Editing a minibinder against UPF0178 protein St703_19240

The target was UPF0178 protein St703_19240: MGSREPLTMKRKNTLFVDADACPVKEEILAIARSYDFEPVFVASYASYSADREGKWVFVDQRKEAADLYIVNHAHPCDIVVTQDIGLAGLLTNRHVYVLTIRGQIVSEQNVDMLLSRRYQAYRALNAGERIKGPKPFTRQHRKNFSDALINLLCRFDH

The starting minibinder was: SEHERFILKLMRANVNFHGYMIDGIIDRAADPSSGMTQEDFERELRERIEDFVESMQRLLRELRQQ

Predicted complex (target, then binder):
């Protein structure tokens, strides 16, 4: 660190994870070990497991309880890992970075386009098109997620 | 260049990540209570190695793009 330390942070930034049915927890823990980010897994009590690694916060079983916790606790430069980008507009306006489990980084620059694509997919479903449920989470999705998280964290690290 | 330095950081991060994941596979293989079969171990290890090589090959290509 030079005489100026523009990225000197006294508290760890937080990597919030919407953890109910999140398929990449092990990857998050492995990647975050090398960085000054603390993973926090936010889950309903229905997902409780005694054999769990990392910091966990348990919330009400309603889905919006996890979202509300994250929105109320995230600070600028925190990261949010989620299966859905529905609240990304609120978070990116606050300089919170959003990363999907399939590896899409959401920022202020691309959030409108990504939400528009989500809306068009919703319209296709309502028109009776071929959507029969979410596609299976594949090995390639897991690799794409890991690559994206590494890329994002490396941008914050010295 | 700054681009090259960033790619090297990504390479180092991939080494650390994949190394940790491989350590986990080996730890589970050594733990009788894990239930990991030899077939599971070989498959998981092979897949991890393949992903690591693919990531490093991609980063090498990006290092040469300017």

Every structure and binding outcome described here was computed, and none was measured.

The first mutant was R48Q, on the binder's second helix, where Arg48 only grazed the target's Glu27. It was predicted to bind better and became the parent, the design on which further edits were made. Gln48 had no lasting target contact, and binder Lys9 lost its hydrogen bond to the backbone of target Asp157, so the contacts did not explain the gain.

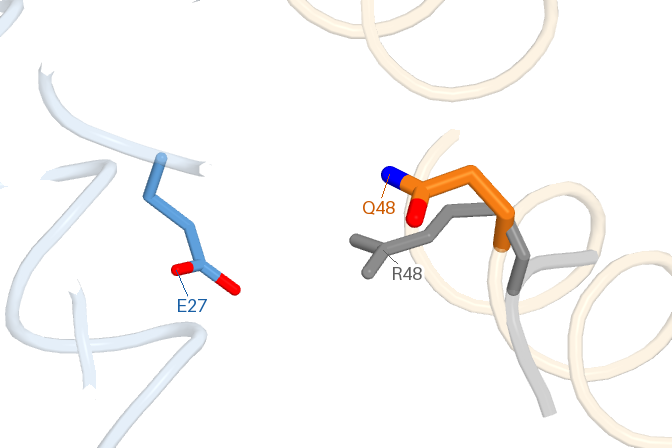
R48Q near target Glu27, with the old side chain in gray, the new one in orange and the target's residues in blue. Throughout, dashed lines are the polar contacts of just the one model drawn; the text follows the consensus of the predictions, so the two can differ.

N16D changed a first-helix asparagine that rested against the target's Arg4. The calculation strongly disfavored it, and it was dropped. No reliable bound arrangement emerged. An aspartate near an arginine looks attractive on paper, but this site may need a neutral amide, which can donate hydrogen bonds and sheds water more easily.

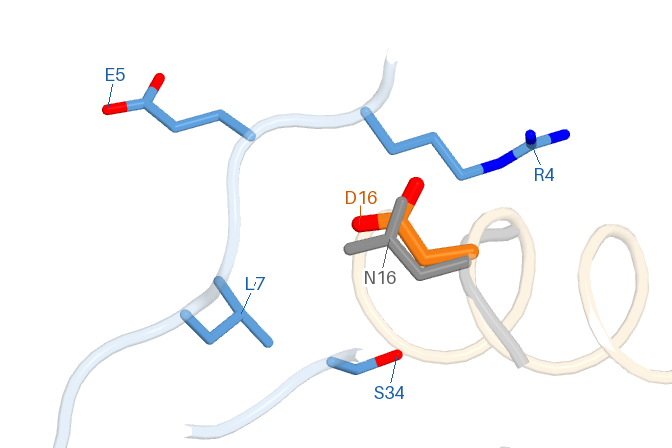
N16D overlaid on the parent's pose, with target Arg4, Glu5, Leu7 and Ser34.

E62Q removed a charge near the end of the second helix, where Glu62 had no persistent contact with the target. Predicted binding was essentially unchanged, and the parent was kept. Gln62 also stayed clear of the target, which probably explains the indifference.

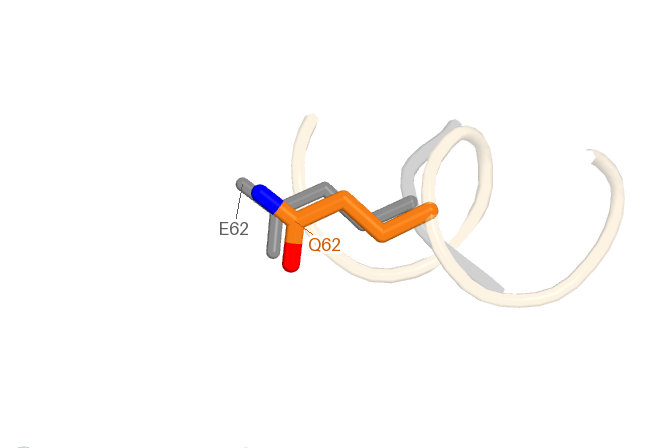
E62Q, with no target residue close enough to be drawn.

F6R+Y20E replaced two first-helix aromatics. Phe6 had packed against the target's Cys154 and Arg155, and Tyr20 against its Ala30 and Arg33. The pair was predicted to diminish binding and was discarded. Arg6 hydrogen-bonded to target Asn151 but sat near the like charge of Arg155, while Glu20 kept the Ala30 contact and formed a salt bridge with Arg33. Repulsion and lost ring packing may have outweighed the new polar contacts.

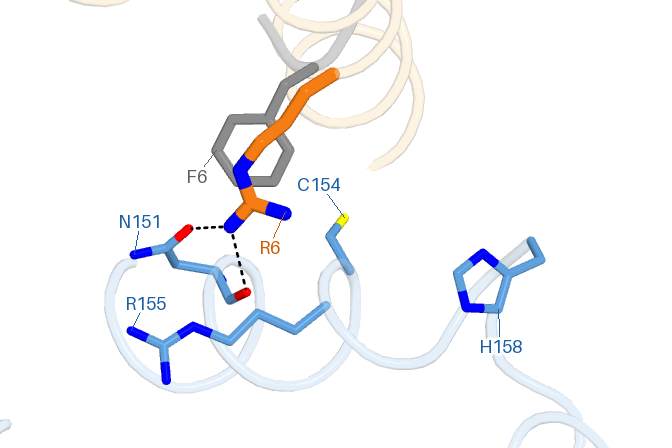
F6R among target Asn151, Cys154, Arg155 and His158.

In F6L+E47I, the same phenylalanine was changed along with second-helix Glu47, which lay against target Arg139 and hydrogen-bonded to it through the backbone. This mutant was predicted to bind far worse, so the parent stood. Leu6 touched target Arg155 but no longer Cys154, and Ile47 kept the packing without the hydrogen bond. Either loss could have mattered, and new hydrogen bonds from binder Lys9 to the target backbone at Cys154 and Asp157 apparently did not compensate.

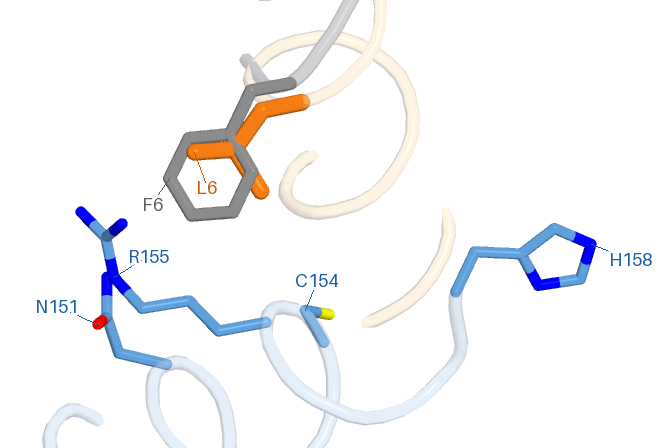
F6L beside target Asn151, Cys154, Arg155 and His158.

D23E+S55T made a conservative edit on each helix. Asp23 had no steady partner on the target, whereas Ser55 hydrogen-bonded to target Lys143. The calculation favored the pair, and it joined R48Q in the parent. Glu23 remained free, Thr55 kept the hydrogen bond, and binder Lys9 regained its bond to the backbone of target Asp157. Threonine may hold its hydroxyl in place more firmly, although neither edit was tested alone.

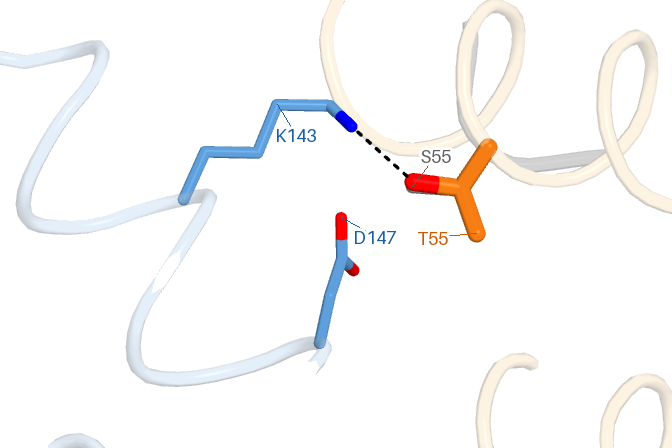
S55T with target Lys143 and Asp147.

F17V+M21H altered the middle of the first helix. Phe17 had nestled among the target's Glu27, Ala30, Ile31, Ser146 and Ile150, and Met21 had covered its Glu26, Glu27 and Ala30. Predicted binding fell sharply, and neither edit was kept. The binder could not be placed with confidence. A short valine and a more polar histidine plausibly left this patch poorly filled.

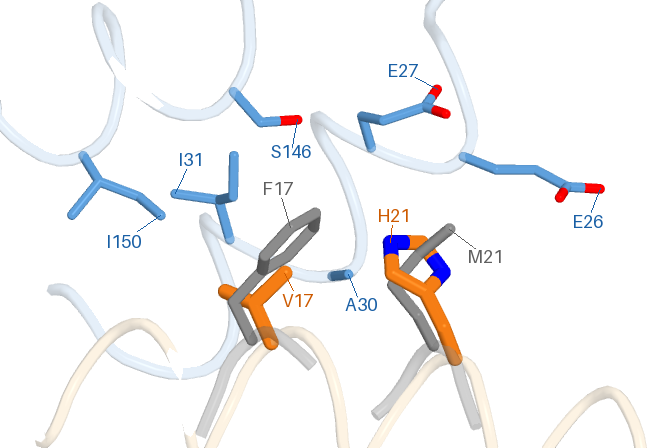
F17V+M21H with target Glu26, Glu27, Ala30, Ile31, Ser146 and Ile150.

R28E reversed the charge of a first-helix arginine that formed a salt bridge with target Glu26. It was predicted to bind much worse and was set aside. Glu28 made no lasting contact, the binder shifted, and its Arg58 lost a salt bridge with target Asp147. Repulsion between the two glutamates was a likely cause, with effects reaching the other helix.

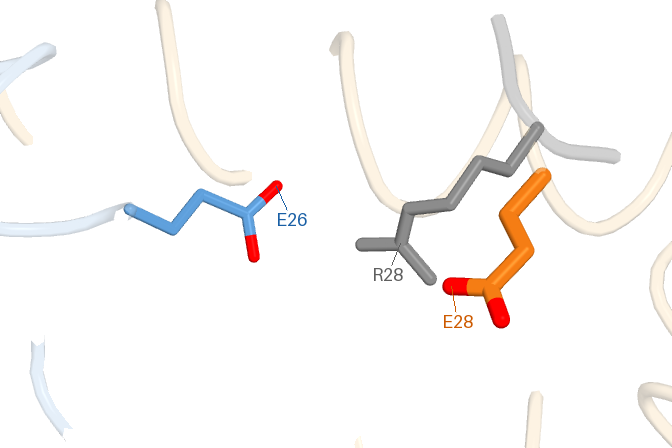
R28E near target Glu26.

E47D+T55D put aspartates at two second-helix positions, where Glu47 had engaged target Arg139 and Thr55 had hydrogen-bonded to target Lys143. The calculation heavily disfavored the mutant, leaving the parent in place. There was no trustworthy complex to inspect. Asp55 might have been repelled by nearby target Asp147, and aspartate is also a poor helix former.

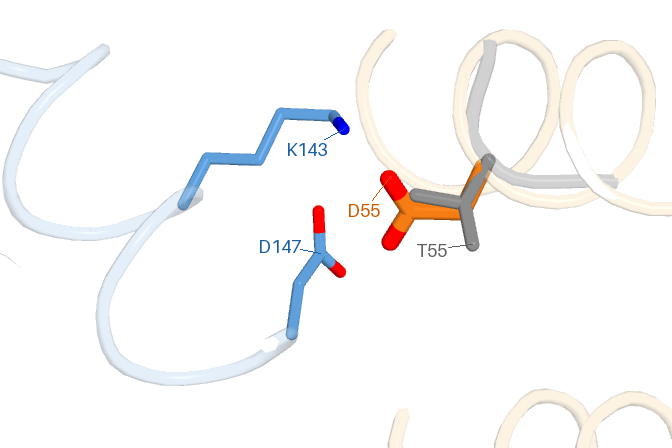
T55D overlaid on the parent's pose, with target Lys143 and Asp147.

E4R+A13G changed two first-helix residues. Glu4 had no stable target contact, and Ala13 brushed the target's Tyr35, Ile150 and Cys154. Together the edits were predicted to boost binding, and both passed into the parent. The binder's Arg4 found no partner, Gly13 only skimmed Tyr35 and Ile150, and binder Arg28 lost its salt bridge with target Glu26. Binder Arg58 was no longer close to the like charge of target Lys143, which may have helped, but the contacts offered no clear explanation.

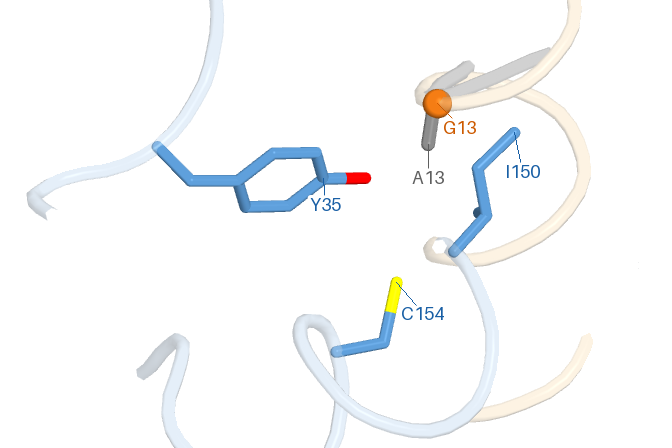
A13G facing target Tyr35, Ile150 and Cys154.

F17M+E50M replaced the ring lying in the patch around target Ile31 and Ile150, along with a second-helix glutamate that paired with target Arg139. The mutant was predicted to bind far worse and was not kept. Met17 still reached the target's Ala30, Ile31 and Ile150 but missed Glu27 and Ser146, and Met50 hardly reached Arg139. Binder Thr55 also lost hydrogen bonds to target Lys143 and Asp147. These losses probably outweighed gains such as a salt bridge from binder Glu54 to Lys143.

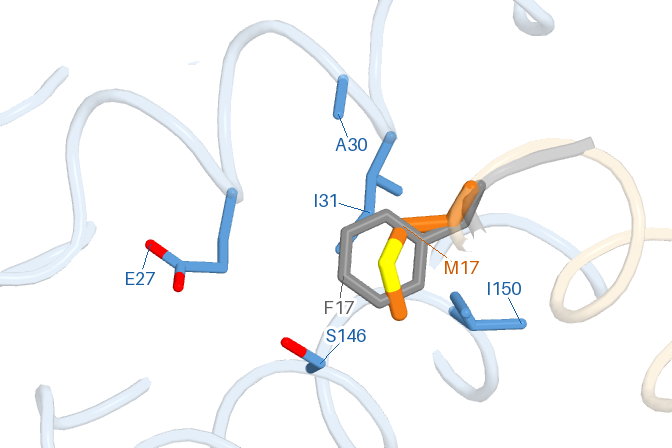
F17M among target Glu27, Ala30, Ile31, Ser146 and Ile150.

F6W+R58K enlarged the ring resting on target Cys154 and Arg155 and swapped the second-helix arginine that bridged to target Asp147. The calculation rated it about level with the parent, which was retained. Trp6 preserved both packing contacts, Lys58 made no steady contact, and binder Lys9 added contacts with target Cys154 and Asp157. Both edits may have been tolerated, or a gain may have offset a loss.

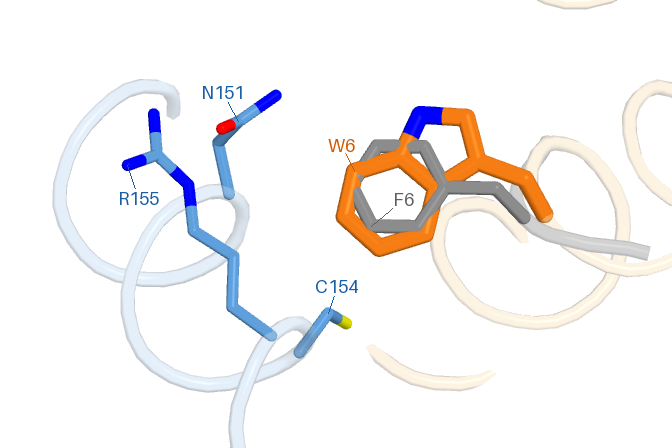
F6W with target Asn151, Cys154 and Arg155.

F17E+E54Q changed Phe17, in its patch around target Ile31 and Ile150, and second-helix Glu54, which lay along target Lys143. The edits were predicted to diminish binding greatly and were dropped. The model gave no dependable placement. Burying a carboxylate among nonpolar side chains and next to target Glu27 seemed the likelier problem, though E54Q could have contributed.

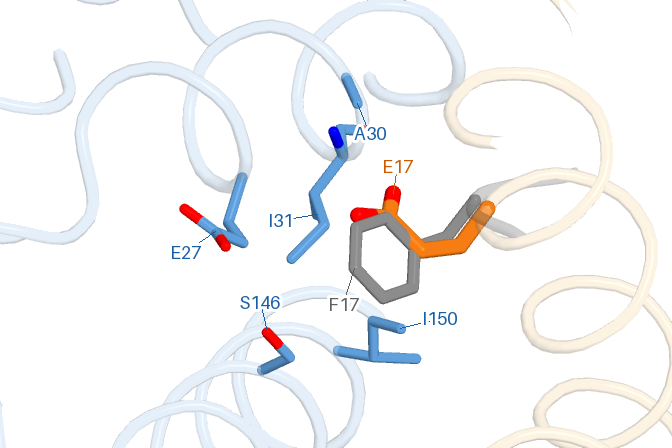
F17E overlaid on the parent's pose, with target Glu27, Ala30, Ile31, Ser146 and Ile150.

F6Y+R28D added a hydroxyl to the ring on target Cys154 and Arg155 and replaced Arg28, by now only in glancing contact with target Glu26. This mutant was strongly disfavored by the calculation and was discarded. Tyr6 kept only Cys154, and Asp28 had no lasting contact. As with R28E, an acid near Glu26 may have been repelled, but the reduced packing at binder position 6 could also have counted.

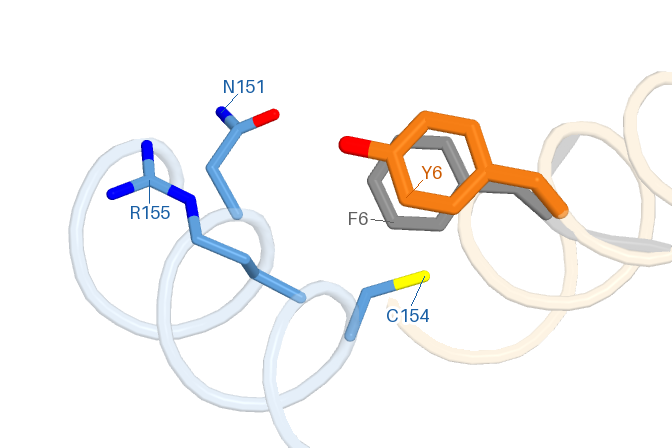
F6Y with the parent overlaid on the mutant's pose, beside target Asn151, Cys154 and Arg155.

G13R+Y20E introduced charges where Gly13 had skimmed target Tyr35 and Ile150 and Tyr20 had covered target Ala30 and Arg33. It was predicted to bind worse, and the parent stayed. Arg13 packed against the target's Tyr35 and Cys154, hydrogen-bonded to its Ser34 backbone and paired with its Asp157. Glu20 again touched Ala30 and bridged to Arg33. The added contacts did not explain the decline, though exposed salt bridges may be poor compensation for losing a tyrosine ring.

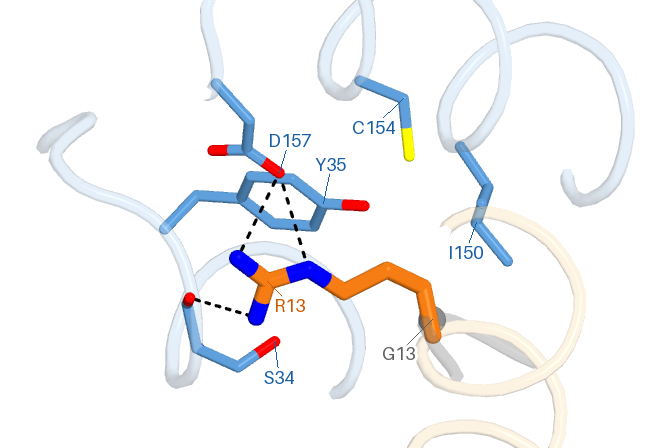
G13R with target Ser34, Tyr35, Ile150, Cys154 and Asp157.

F17Y added a hydroxyl to the ring seated among the target's Glu27, Ala30, Ile31, Ser146 and Ile150. Predicted binding stayed about the same, and the parent kept phenylalanine. Tyr17 retained all that packing and hydrogen-bonded to Ser146. The new bond perhaps only repaid the cost of taking the hydroxyl out of water.

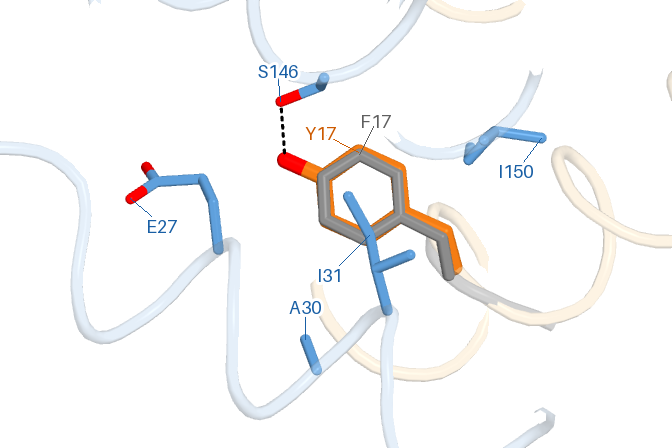
F17Y among target Glu27, Ala30, Ile31, Ser146 and Ile150.

E54M+R58G removed two charges from the second helix, where Glu54 lay against target Lys143 and Arg58 formed a salt bridge with target Asp147. The mutant was predicted to bind much worse and was not carried forward. Its position on the target was uncertain. Losing charge complementarity could have been responsible, as could a helix loosened by glycine.

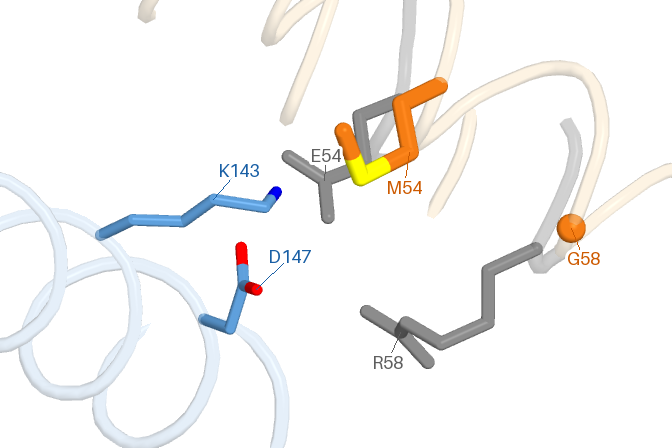
E54M+R58G with target Lys143 and Asp147.

Y20E+D51E replaced the tyrosine on target Ala30 and Arg33 and lengthened second-helix Asp51, which bridged to target Arg139 and touched target Lys143. The calculation strongly disfavored the pair, and it was dropped. No convincing complex was obtained. The other mutants containing Y20E had still docked, hinting that the shorter acid mattered at binder position 51, although their accompanying edits differed.

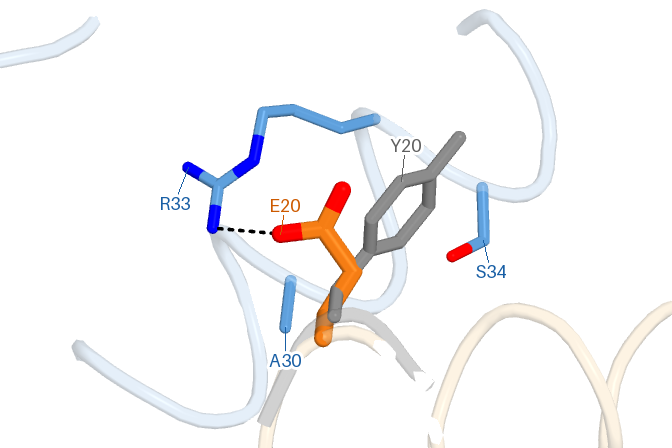
Y20E beside target Ala30, Arg33 and Ser34.

The best design carried E4R+A13G+D23E+R48Q+S55T and was predicted to bind far better than the starting minibinder: SEHRRFILKLMRGNVNFHGYMIEGIIDRAADPSSGMTQEDFERELREQIEDFVETMQRLLRELRQQ

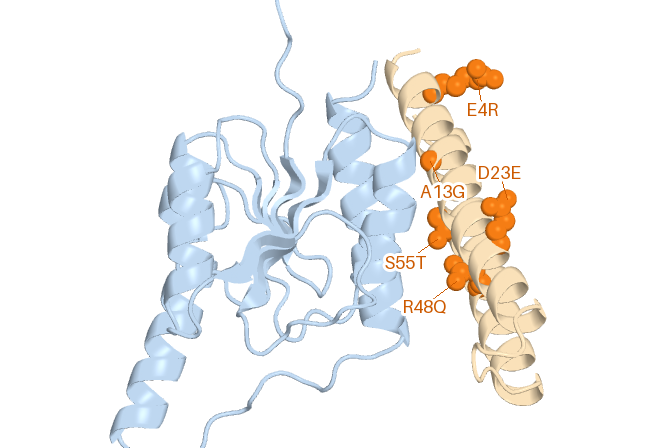
The whole final complex, with the target in pale blue, the binder in pale orange and the side chains that differ from the start as orange spheres.

Against this target, the predictions favored a binder with one largely hydrophobic contact helix and one polar one. On the first, position 17 suited an aromatic ring, phenylalanine or tyrosine, in the patch around target Ala30, Ile31 and Ile150. Binder Tyr20 and Met21 extended that packing, while Leu10 covered target Ile150, Asn151 and Cys154. Position 6 did best with a ring reaching both target Cys154 and Arg155, as phenylalanine and tryptophan did. At position 16, asparagine was preferred to aspartate and hydrogen-bonded to target Ser34 in the final model, where binder Lys9 also held the backbone of target Asp157.

On the second helix, the calculation favored keeping the binder's acidic Glu47, Glu50, Asp51 and Glu54 opposite target Arg139 and Lys143, with a small hydroxyl side chain at position 55 between target Lys143 and Asp147. Binder Arg58 paired with Asp147, although a mutant with lysine there held level.

The predictions argued against acids at binder positions 16 and 28 and, on the evidence of paired edits, against acids at 20 and 55 or nonaromatic residues at 6 and 17. Extra salt bridges did not reliably improve predicted binding. The favored edits were conservative or lay at or beyond the edge of the interface, and they left its main packing residues intact.